The site on O-acetylhomoserine sulfhydrylase / O-succinylhomoserine sulfhydrylase poses a mixed chemical problem. Nonpolar side chains and exposed backbone, much of it in loops, lie among charges of both signs, so a binder has to cover greasy surface while accommodating the polar groups beside it. Here a 91-residue minibinder is changed step by step, each time starting from the best design so far, called the parent sequence. No experiment stands behind the structures or the binding outcomes; all are computed predictions.

Target sequence: MLITDDEGLDRLLDAETIAVVGCSTTPGKAAHDVPAYLQEHGYRVIPVNPYADEILGERAYDAVGDVEETIDLVDVFRPSEEVPEILDAVRERHASRGDAGAAWLQLGISHDEAATNAAADGIDVVQDRCIKVEHGRLRGEK

Starting binder: SREKLRELIQLIEQAMQIIQEHPDGEPSAVLDILAQIYANKEFIPRHIAEGIKAIYVALLFIEDSPRARRRAYRKAYRKLRQYKRELEALL

Folding the sequences together gives this model.
């Protein structure tokens, strides 16, 4: 389902394990500091970045499909033109393993067609929102 | 509300202050503030909300170069100053 309201956003924040596609090794980038924030707030963060072995003290995987642990939510920090390929990988994993039932495209990242296709497969999709900001706003603990 | 508008003006000031103090720094702190402003876009004029998002996007995937960051920050600072003045006029 395409998620646009606070009730839906809050429900997705109940995720335990978040895979972060495009997770960065560089402190001071959003793609590093937002996952760090999630880790500090009790989320199990799994970095997905084919150019790194480890990020934030965690093993980094080359692709969403390679992640050994169950994934509740896939958080995306890649440009919008890459979203179709990323969501296709999420859809494939969801169909084959039954997990990764939510995808979160960060603020400034959207692709309406790809999001609609994933939603048709039963994946909840957030677009164009910062998960850190929404977590702070909806969970109230800073 | 007027209180929410004052809060958003203060956030713009904070972003401007960070840019002044760190004119070629990594953007995460500025991006956090811009994301907070945009999450509250219903309290500000649409053209300002879209301008804030445009600044955010310009900084999100910017080249890893202090010079590129400095150039982008100059543009961002001028826009933020303009938006701050426009919002203050609504009070």
């Amino acid at each position: 389902m395409l998620i646009t309201d606070d009730e839906g956003l809050d429900r997705l924040l109940d995720a335990e394990t978040i895979a972060v596609v495009g997770c960065s090794t560089t402190p001071g980038k959003a793609a590093h500091d937002v996952p760090a924030y999630l880790q500090e707030h009790g989320y199990r963060v799994i970095p997905v970045n084919p150019y790194a072995d480890e990020i934030l003290g965690e093993r980094a995987y080359d692709a969403v499909g390679d992640v050994e642990e169950t994934i509740d939510l896939v958080d995306v920090f890649r440009p919008s033109e890459e979203v179709p390929e990323i969501l296709d990988a999420v859809r494939e994993r969801h169909a084959s393993r039954g997990d990764a039932g939510a995808a979160w495209l960060q603020l400034g990242i959207s692709h309406d067609e790809a999001a609609t296709n994933a939603a048709a497969d039963g994946i909840d999709v957030v677009q164009d929102r910062c998960i850190k900001v929404e977590h702070g706003r909806l969970r109230g603990e800073k | 509300s007027r209180e929410k508008l004052r809060e958003l003006i203060q956030l713009i000031e904070q972003a401007m202050q960070i840019i002044q103090e760190h004119p070629d720094g990594e953007p995460s702190a500025v991006l956090d503030i811009l994301a907070q402003i945009y999450a509250n876009k219903e309290f500000i004029p649409r053209h300002i909300a879209e301008g804030i998002k445009a600044i955010y996007v310009a900084l999100l995937f910017i080249e890893d170069s202090p010079r590129a960051r400095r150039r982008a920050y100059r543009k961002a600072y001028r826009k933020l100053r303009q938006y701050k003045r426009e919002l203050e006029a609504l009070l």

In the starting model, the binder's helix 2 sets Ser28 against target Gly28, Lys29 and Asp33, and Tyr38 against target Leu107. From helix 3, Tyr56 also meets target Leu107, while Phe61 rests among target Phe77, Arg78, Pro79 and Ile109. Salt bridges join binder Glu26 and Asp64 to target Lys29, binder Asp32 to target Lys132, and binder Lys53 to target Asp128.

## Step 1: L31V

With L31V, would the binder hold the target more firmly?

Prediction: No, much less firmly. In helix 2, leucine and valine alike only graze target Ala30. Nearby, however, binder Glu26 loses its packing against target Gly28, and binder Ser28 its packing against target Lys29 and Asp33. The shorter, beta-branched side chain may alter how this end of the helix sits. The parent sequence stays.

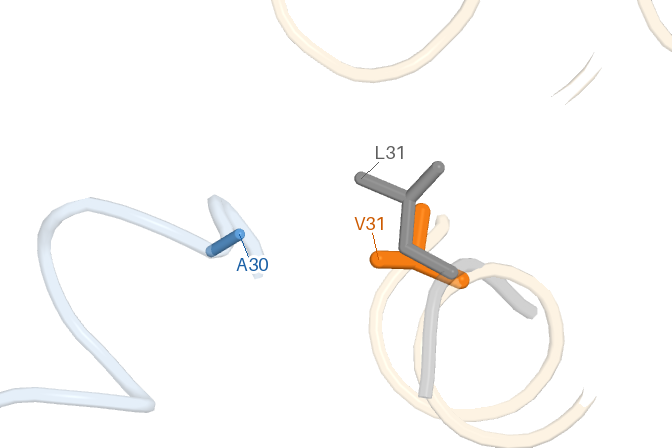
L31V beside target Ala30, with the old side chain gray, the new one orange and the target blue. Only one of the repeated predictions is pictured each time, with dashes for its possible hydrogen bonds; the text counts only contacts that most of the models share.

## Step 2: K41R

What does K41R do to affinity for the target?

Prediction: It leaves it about the same. Lys41, in binder helix 2, has no steady target contact. Arginine brings its positive charge close to target Arg129, an unfavorable pairing in principle but one with no evident cost here. The replacement is not kept.

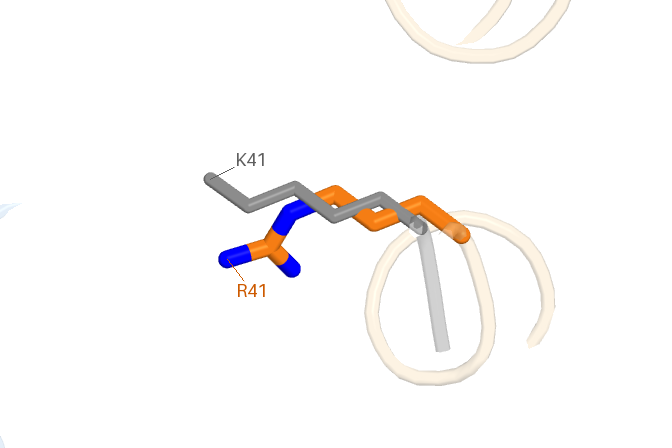
K41R, with no target residue close enough to be drawn.

## Step 3: L11K+E26Q+Y56H

What is the binding outcome of L11K+E26Q+Y56H?

Prediction: Improved binding. Binder position 11, in helix 1, stays out of contact. In a binder loop, Gln26 still lies against target Gly28 but gives up the salt bridge to target Lys29. In helix 3, the smaller His56 ring retains tyrosine's contact with target Leu107.

Elsewhere, binder Ser28 gains a hydrogen bond to the backbone of target Gly28, binder Tyr38 gains one to target Asp128, and binder Lys53 settles against target Leu107. A closer fit may outweigh the lost salt bridge, though no single replacement can be credited. All three enter the parent sequence.

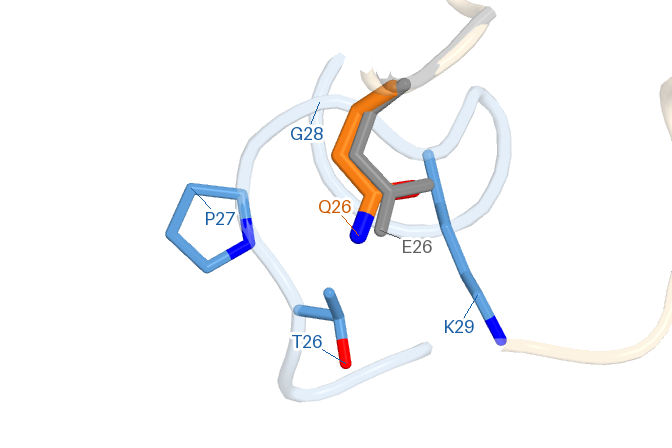
E26Q with target Thr26, Pro27, Gly28 and Lys29.

## Step 4: Q26L+Y38M+F61E

How would binding shift if the binder took on Q26L+Y38M+F61E?

Prediction: It would likely weaken greatly. No reliable bound arrangement emerges, so only the old contacts offer clues. Binder Gln26 lies on target Gly28, Tyr38 engages target Leu107 and Asp128, and Phe61 covers the largely nonpolar patch around target Phe77. Burying glutamate there could be costly, and methionine lacks tyrosine's hydroxyl, but the effects cannot be separated. None is kept.

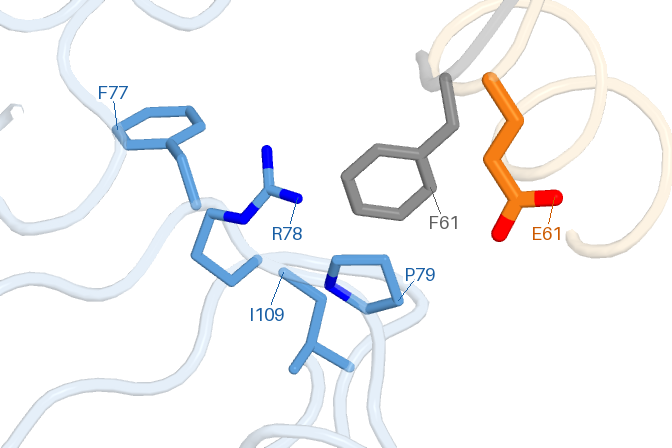
F61E laid onto the earlier design's pose, with target Phe77, Arg78, Pro79 and Ile109.

## Step 5: A39V

Would A39V give the binder a firmer hold?

Prediction: Yes, a firmer one. Ala39, in binder helix 2, scarcely reaches target Val133 and Glu134, whereas valine packs against Val133. The added nonpolar contact plausibly explains the gain, even though binder Tyr38 loses its hydrogen bond to target Asp128 and binder Lys53 its contact with target Gly108. A39V joins the parent sequence.

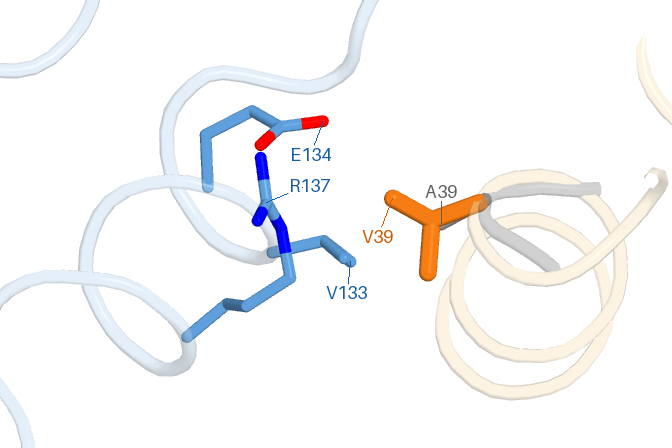
A39V with target Val133, Glu134 and Arg137.

## Step 6: S28G+A29E

What happens to affinity with S28G+A29E?

Prediction: It falls. Binder Ser28 fits against target Gly28, Lys29 and Asp33, hydrogen bonding to Asp33 and the Gly28 backbone. Glycine retains only the bond between the two backbones. Next door in helix 2, the new Glu29 just brushes target Gly28, where alanine has no steady contact, and binder Lys53 leaves target Leu107. Losing the serine hydroxyl is a likely contributor. The parent sequence stays.

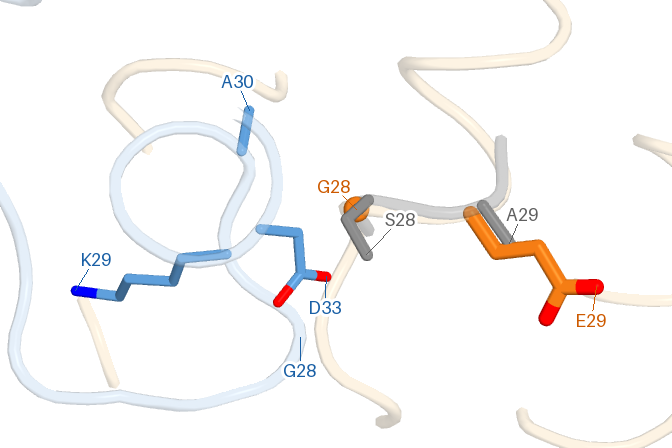
S28G+A29E with target Gly28, Lys29, Ala30 and Asp33.

## Step 7: P27H+V39K+F61L

How does binding fare with P27H+V39K+F61L?

Prediction: Severely impaired binding. The variant cannot be placed on the target with confidence. In the parent sequence, Pro27 grazes target Gly28, Val39 meets target Val133, and Phe61 covers the target's Phe77 patch. A charge facing Val133, the loss of the aromatic ring or an altered start to helix 2 could each contribute. All are discarded.

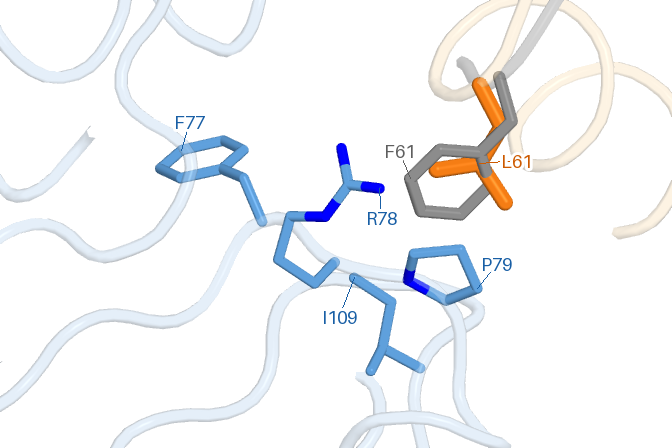
F61L with target Phe77, Arg78, Pro79 and Ile109.

## Step 8: D64A

How would binding respond to D64A?

Prediction: It would likely weaken sharply. Asp64, in the binder loop after helix 3, lies against target Lys29, while alanine makes no lasting contact. Binder Glu63 picks up a salt bridge to that lysine without rescuing the design, which suggests that the exact placement of the acidic group matters. Asp64 stays.

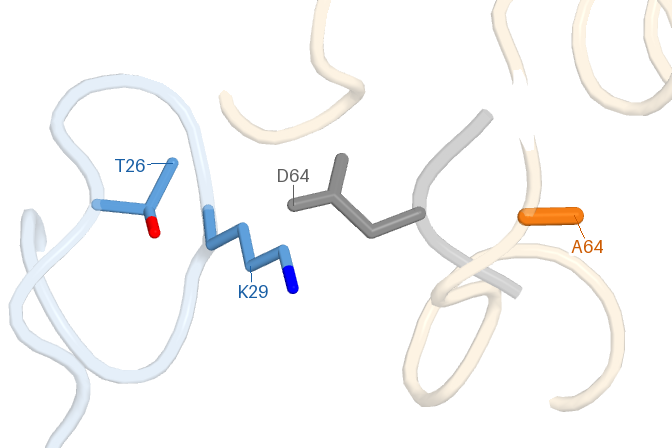
D64A with target Thr26 and Lys29.

## Step 9: A35V+D64T

Would a binder carrying A35V+D64T hold on more firmly?

Prediction: No, far less firmly. In helix 2, Val35 presses against target Leu107, Cys130 and Val133, which alanine only skims. Thr64 loses aspartate's contact with target Lys29. Binder Ser28 also drops a hydrogen bond to the target Gly28 backbone, and binder Lys53 leaves target Leu107. Given step 8, removing Asp64 may be enough to explain this, although crowding by valine is possible. Neither is kept.

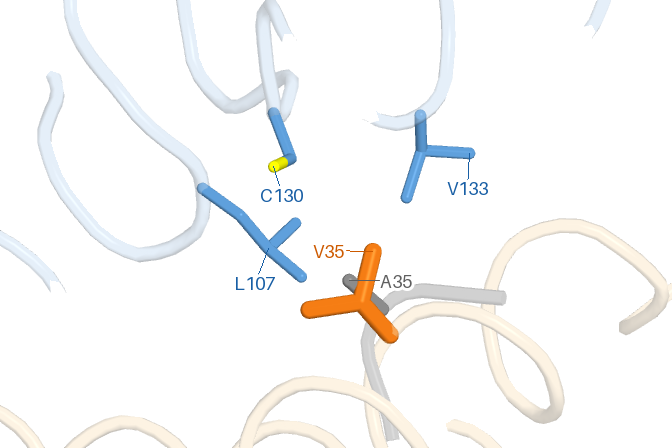
A35V with target Leu107, Cys130 and Val133.

## Step 10: Q20R

What does Q20R do to affinity?

Prediction: It leaves it essentially alone. Neither glutamine nor arginine at this position in binder helix 1 makes a steady target contact, so the added charge presumably has little to act on. The parent sequence stays.

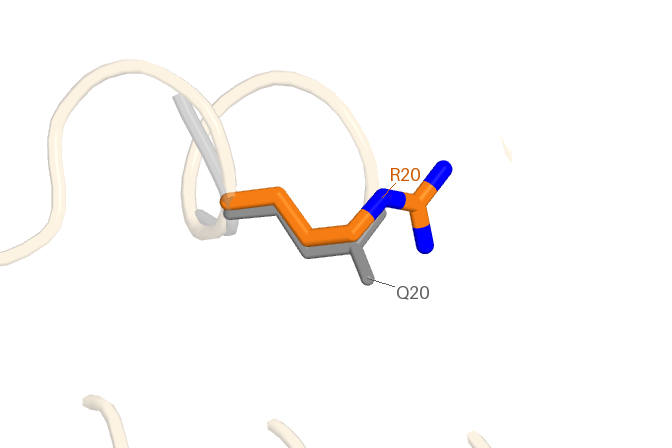
Q20R, with no target residue near enough to be shown.

## Step 11: V57G+L60V

What is the binding outcome of V57G+L60V?

Prediction: Impaired binding. In binder helix 3, Val57 rests on target Gly108 and Leu60 on target Ile109. Both contacts vanish with the smaller residues, as does the packing of binder Lys53 against target Leu107. This target loop probably needs more nonpolar bulk opposite it, and glycine may also loosen the helix. The pair is dropped.

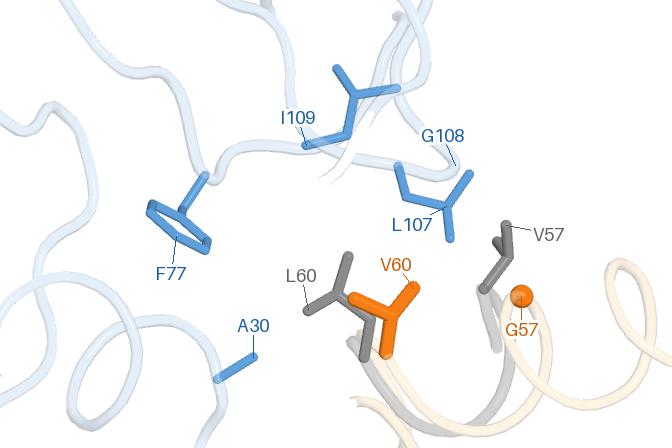
V57G+L60V with target Ala30, Phe77, Leu107, Gly108 and Ile109.

## Step 12: H56W

How would binding shift with H56W?

Prediction: It would likely weaken a great deal. Like histidine, tryptophan in binder helix 3 lies against target Leu107, and it even adds a hydrogen bond to that residue's backbone. These contacts do not explain the loss, though the larger ring may be hard to accommodate. His56 stays.

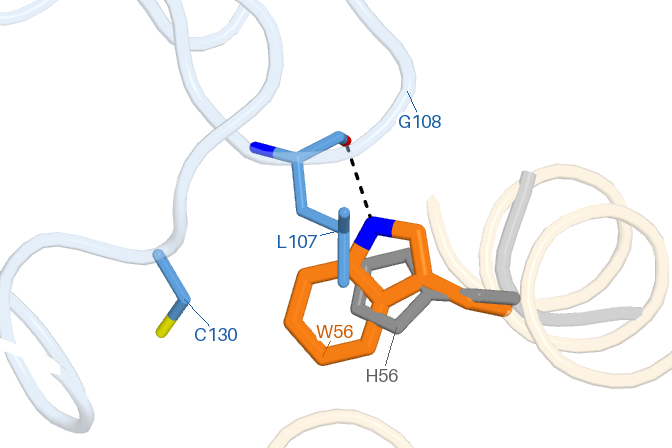
H56W with target Leu107, Gly108 and Cys130.

## Step 13: D64L

Would D64L make the binder hold more firmly?

Prediction: No, much less firmly. Leucine loses the binder loop's contact with target Lys29 at this position, and binder Glu63 again forms a salt bridge to the lysine. Since leucine is closer to aspartate in size than alanine is, the missing feature is probably the carboxylate. The parent sequence stays.

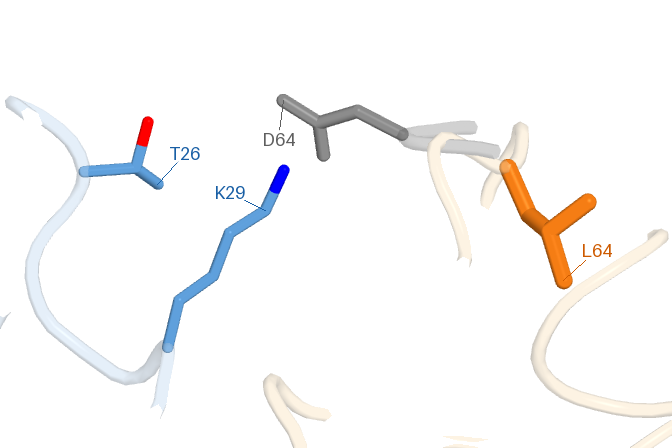
D64L with target Thr26 and Lys29.

## Step 14: Q26E+V39N+F61L

What does Q26E+V39N+F61L do to affinity?

Prediction: It reduces it greatly. No trustworthy complex is obtained. Glu26 restores the starting residue near target Gly28, Asn39 replaces the nonpolar partner of target Val133 with an amide, and Leu61 removes the ring facing target Phe77. F61L also appears in step 7, making it a suspect, but neither step isolates it. None is carried forward.

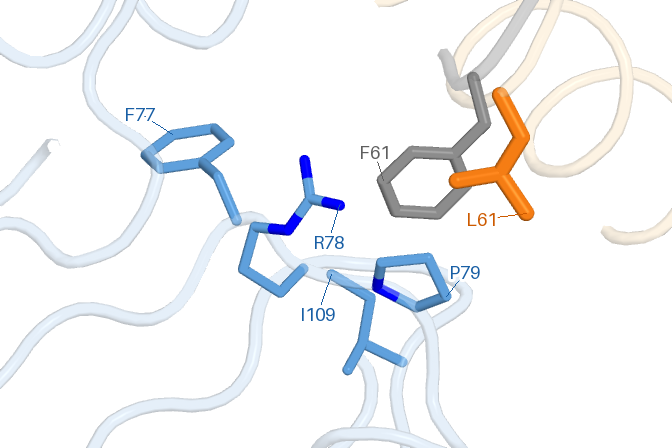
F61L beside target Phe77, Arg78, Pro79 and Ile109.

## Step 15: Y38R+K53E

How does binding fare with Y38R+K53E?

Prediction: Severely impaired binding. The variant's position on the target is uncertain. In the parent sequence, Tyr38 and Lys53 both touch target Leu107, and Lys53, from helix 3, pairs with target Asp128. Glutamate could turn that attraction into repulsion, while arginine may cover the leucine less well than a ring does. Both are discarded.

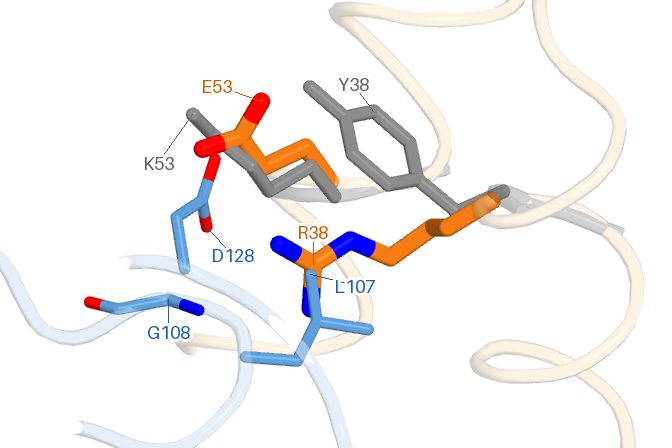
Y38R+K53E laid onto the earlier design's pose, with target Leu107, Gly108 and Asp128.

## Step 16: Y38R+H56W+F61Q

How would binding change if the binder took on Y38R+H56W+F61Q?

Prediction: It would likely weaken drastically. There is no dependable bound model to inspect. The replacements alter two binder rings that meet target Leu107 and put an amide opposite the target's Phe77 patch. H56W alone already carries a large predicted penalty, so little can be inferred about the other two. The parent sequence stays.

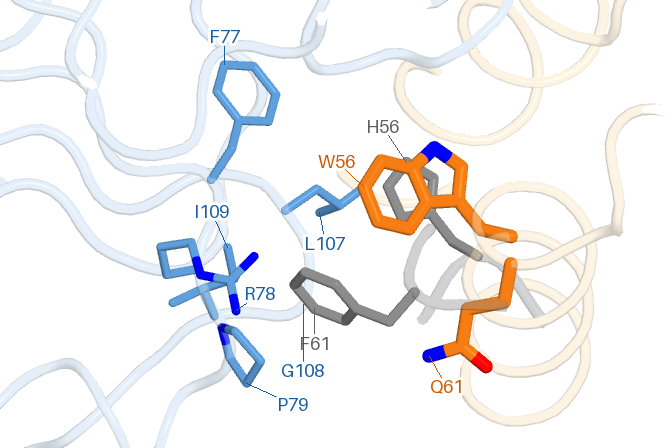
H56W+F61Q with target Phe77, Arg78, Pro79, Leu107, Gly108 and Ile109.

## Step 17: S65T

With S65T, would the binder hold more firmly?

Prediction: No, about as firmly as before. Although it follows Asp64 in the binder loop, position 65 makes no steady target contact as serine or threonine. Binder Lys53 gains a contact with target Gly108, to no clear benefit. The replacement is not kept.

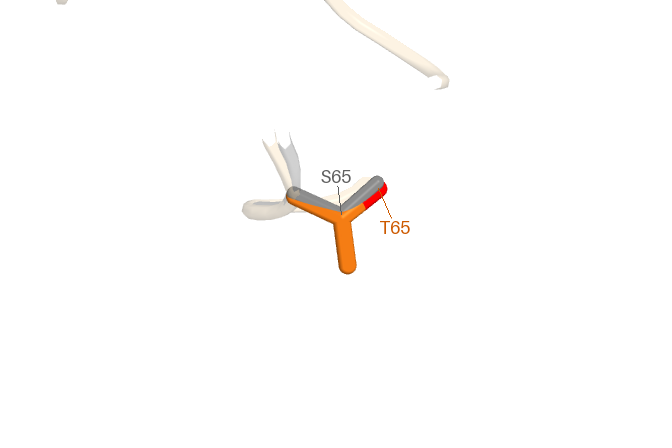
S65T, with no target residue close enough to be drawn.

## Step 18: V30L

What effect does V30L have on affinity?

Prediction: Little or none. Neither side chain at this position in binder helix 2 engages the target, so the extra carbon apparently adds nothing to the interface. Val30 stays.

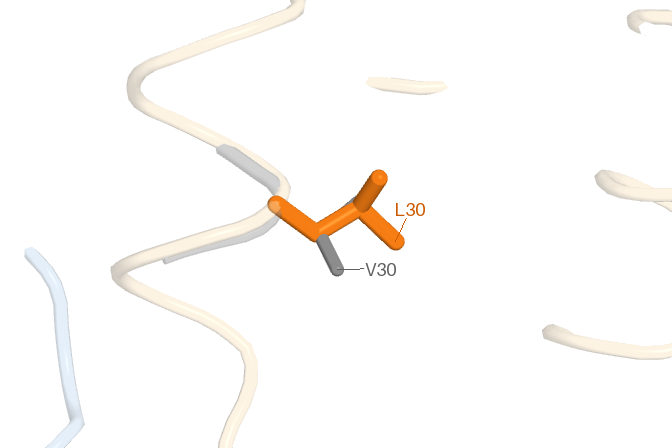
V30L, with no target residue near enough to be shown.

## Step 19: L31V+A58K

What is the binding outcome of L31V+A58K?

Prediction: Improved binding. Binder Val31, like leucine, only grazes target Ala30, and position 58 in helix 3 has no steady contact as alanine or lysine. The contacts do not explain the gain. L31V alone brings a large predicted loss in step 1, so the difference may come from Lys58, from the replacements adopted since, or from both. The pair enters the parent sequence.

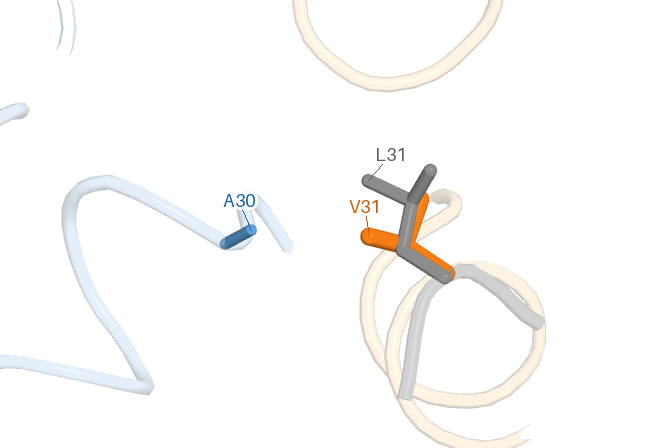
L31V with target Ala30.

## The resulting design

The best design overall comes from step 19. It carries L11K+E26Q+L31V+A39V+Y56H+A58K and is predicted to bind far better than the starting binder, with a confidently modelled interface.

Final binder: SREKLRELIQKIEQAMQIIQEHPDGQPSAVVDILAQIYVNKEFIPRHIAEGIKAIHVKLLFIEDSPRARRRAYRKAYRKLRQYKRELEALL

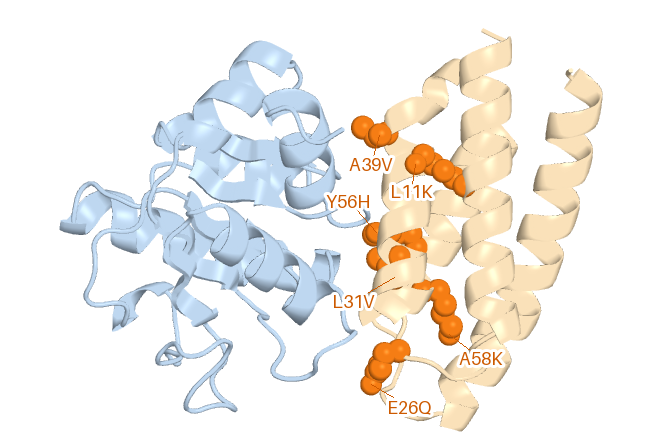
The whole final complex, with the target pale blue, the binder pale orange and the side chains that differ from the start as orange spheres.

## What this target wants

Along binder helix 2, the predictions favor serine at 28 for hydrogen bonds to target Gly28 and Asp33, and a compact nonpolar valine at 39 against target Val133. Binder Ala35 meets target Cys130 and binder Tyr38 meets target Leu107, though both are varied only in combination. Binder Asp32 pairs with target Lys132 and is never varied.

Along helix 3, they favor a positive side chain at 53 opposite target Asp128, a modest ring such as histidine at 56 against target Leu107, and phenylalanine at 61 among target Phe77, Arg78, Pro79 and Ile109. Nonpolar bulk at 57 and 60 is favored as a pair, although Leu60 is not among the final model's main contacts. The evidence for 53 and 61 also comes from combined replacements. In the binder's loops, single replacements support aspartate at 64 beside target Lys29, while glutamine serves at 26 against target Gly28.

The predictions argue against tryptophan at binder position 56, removing the acid at 64, and combinations that strip the hydroxyl from 28, shrink 57 and 60, reverse the charge at 53 or give up the ring at 61. They are largely indifferent to the replacements tried at 20, 30, 41 and 65. Valine at 31 is disfavored in one sequence and part of a favored pair in another, so a replacement has to be judged in the sequence that carries it.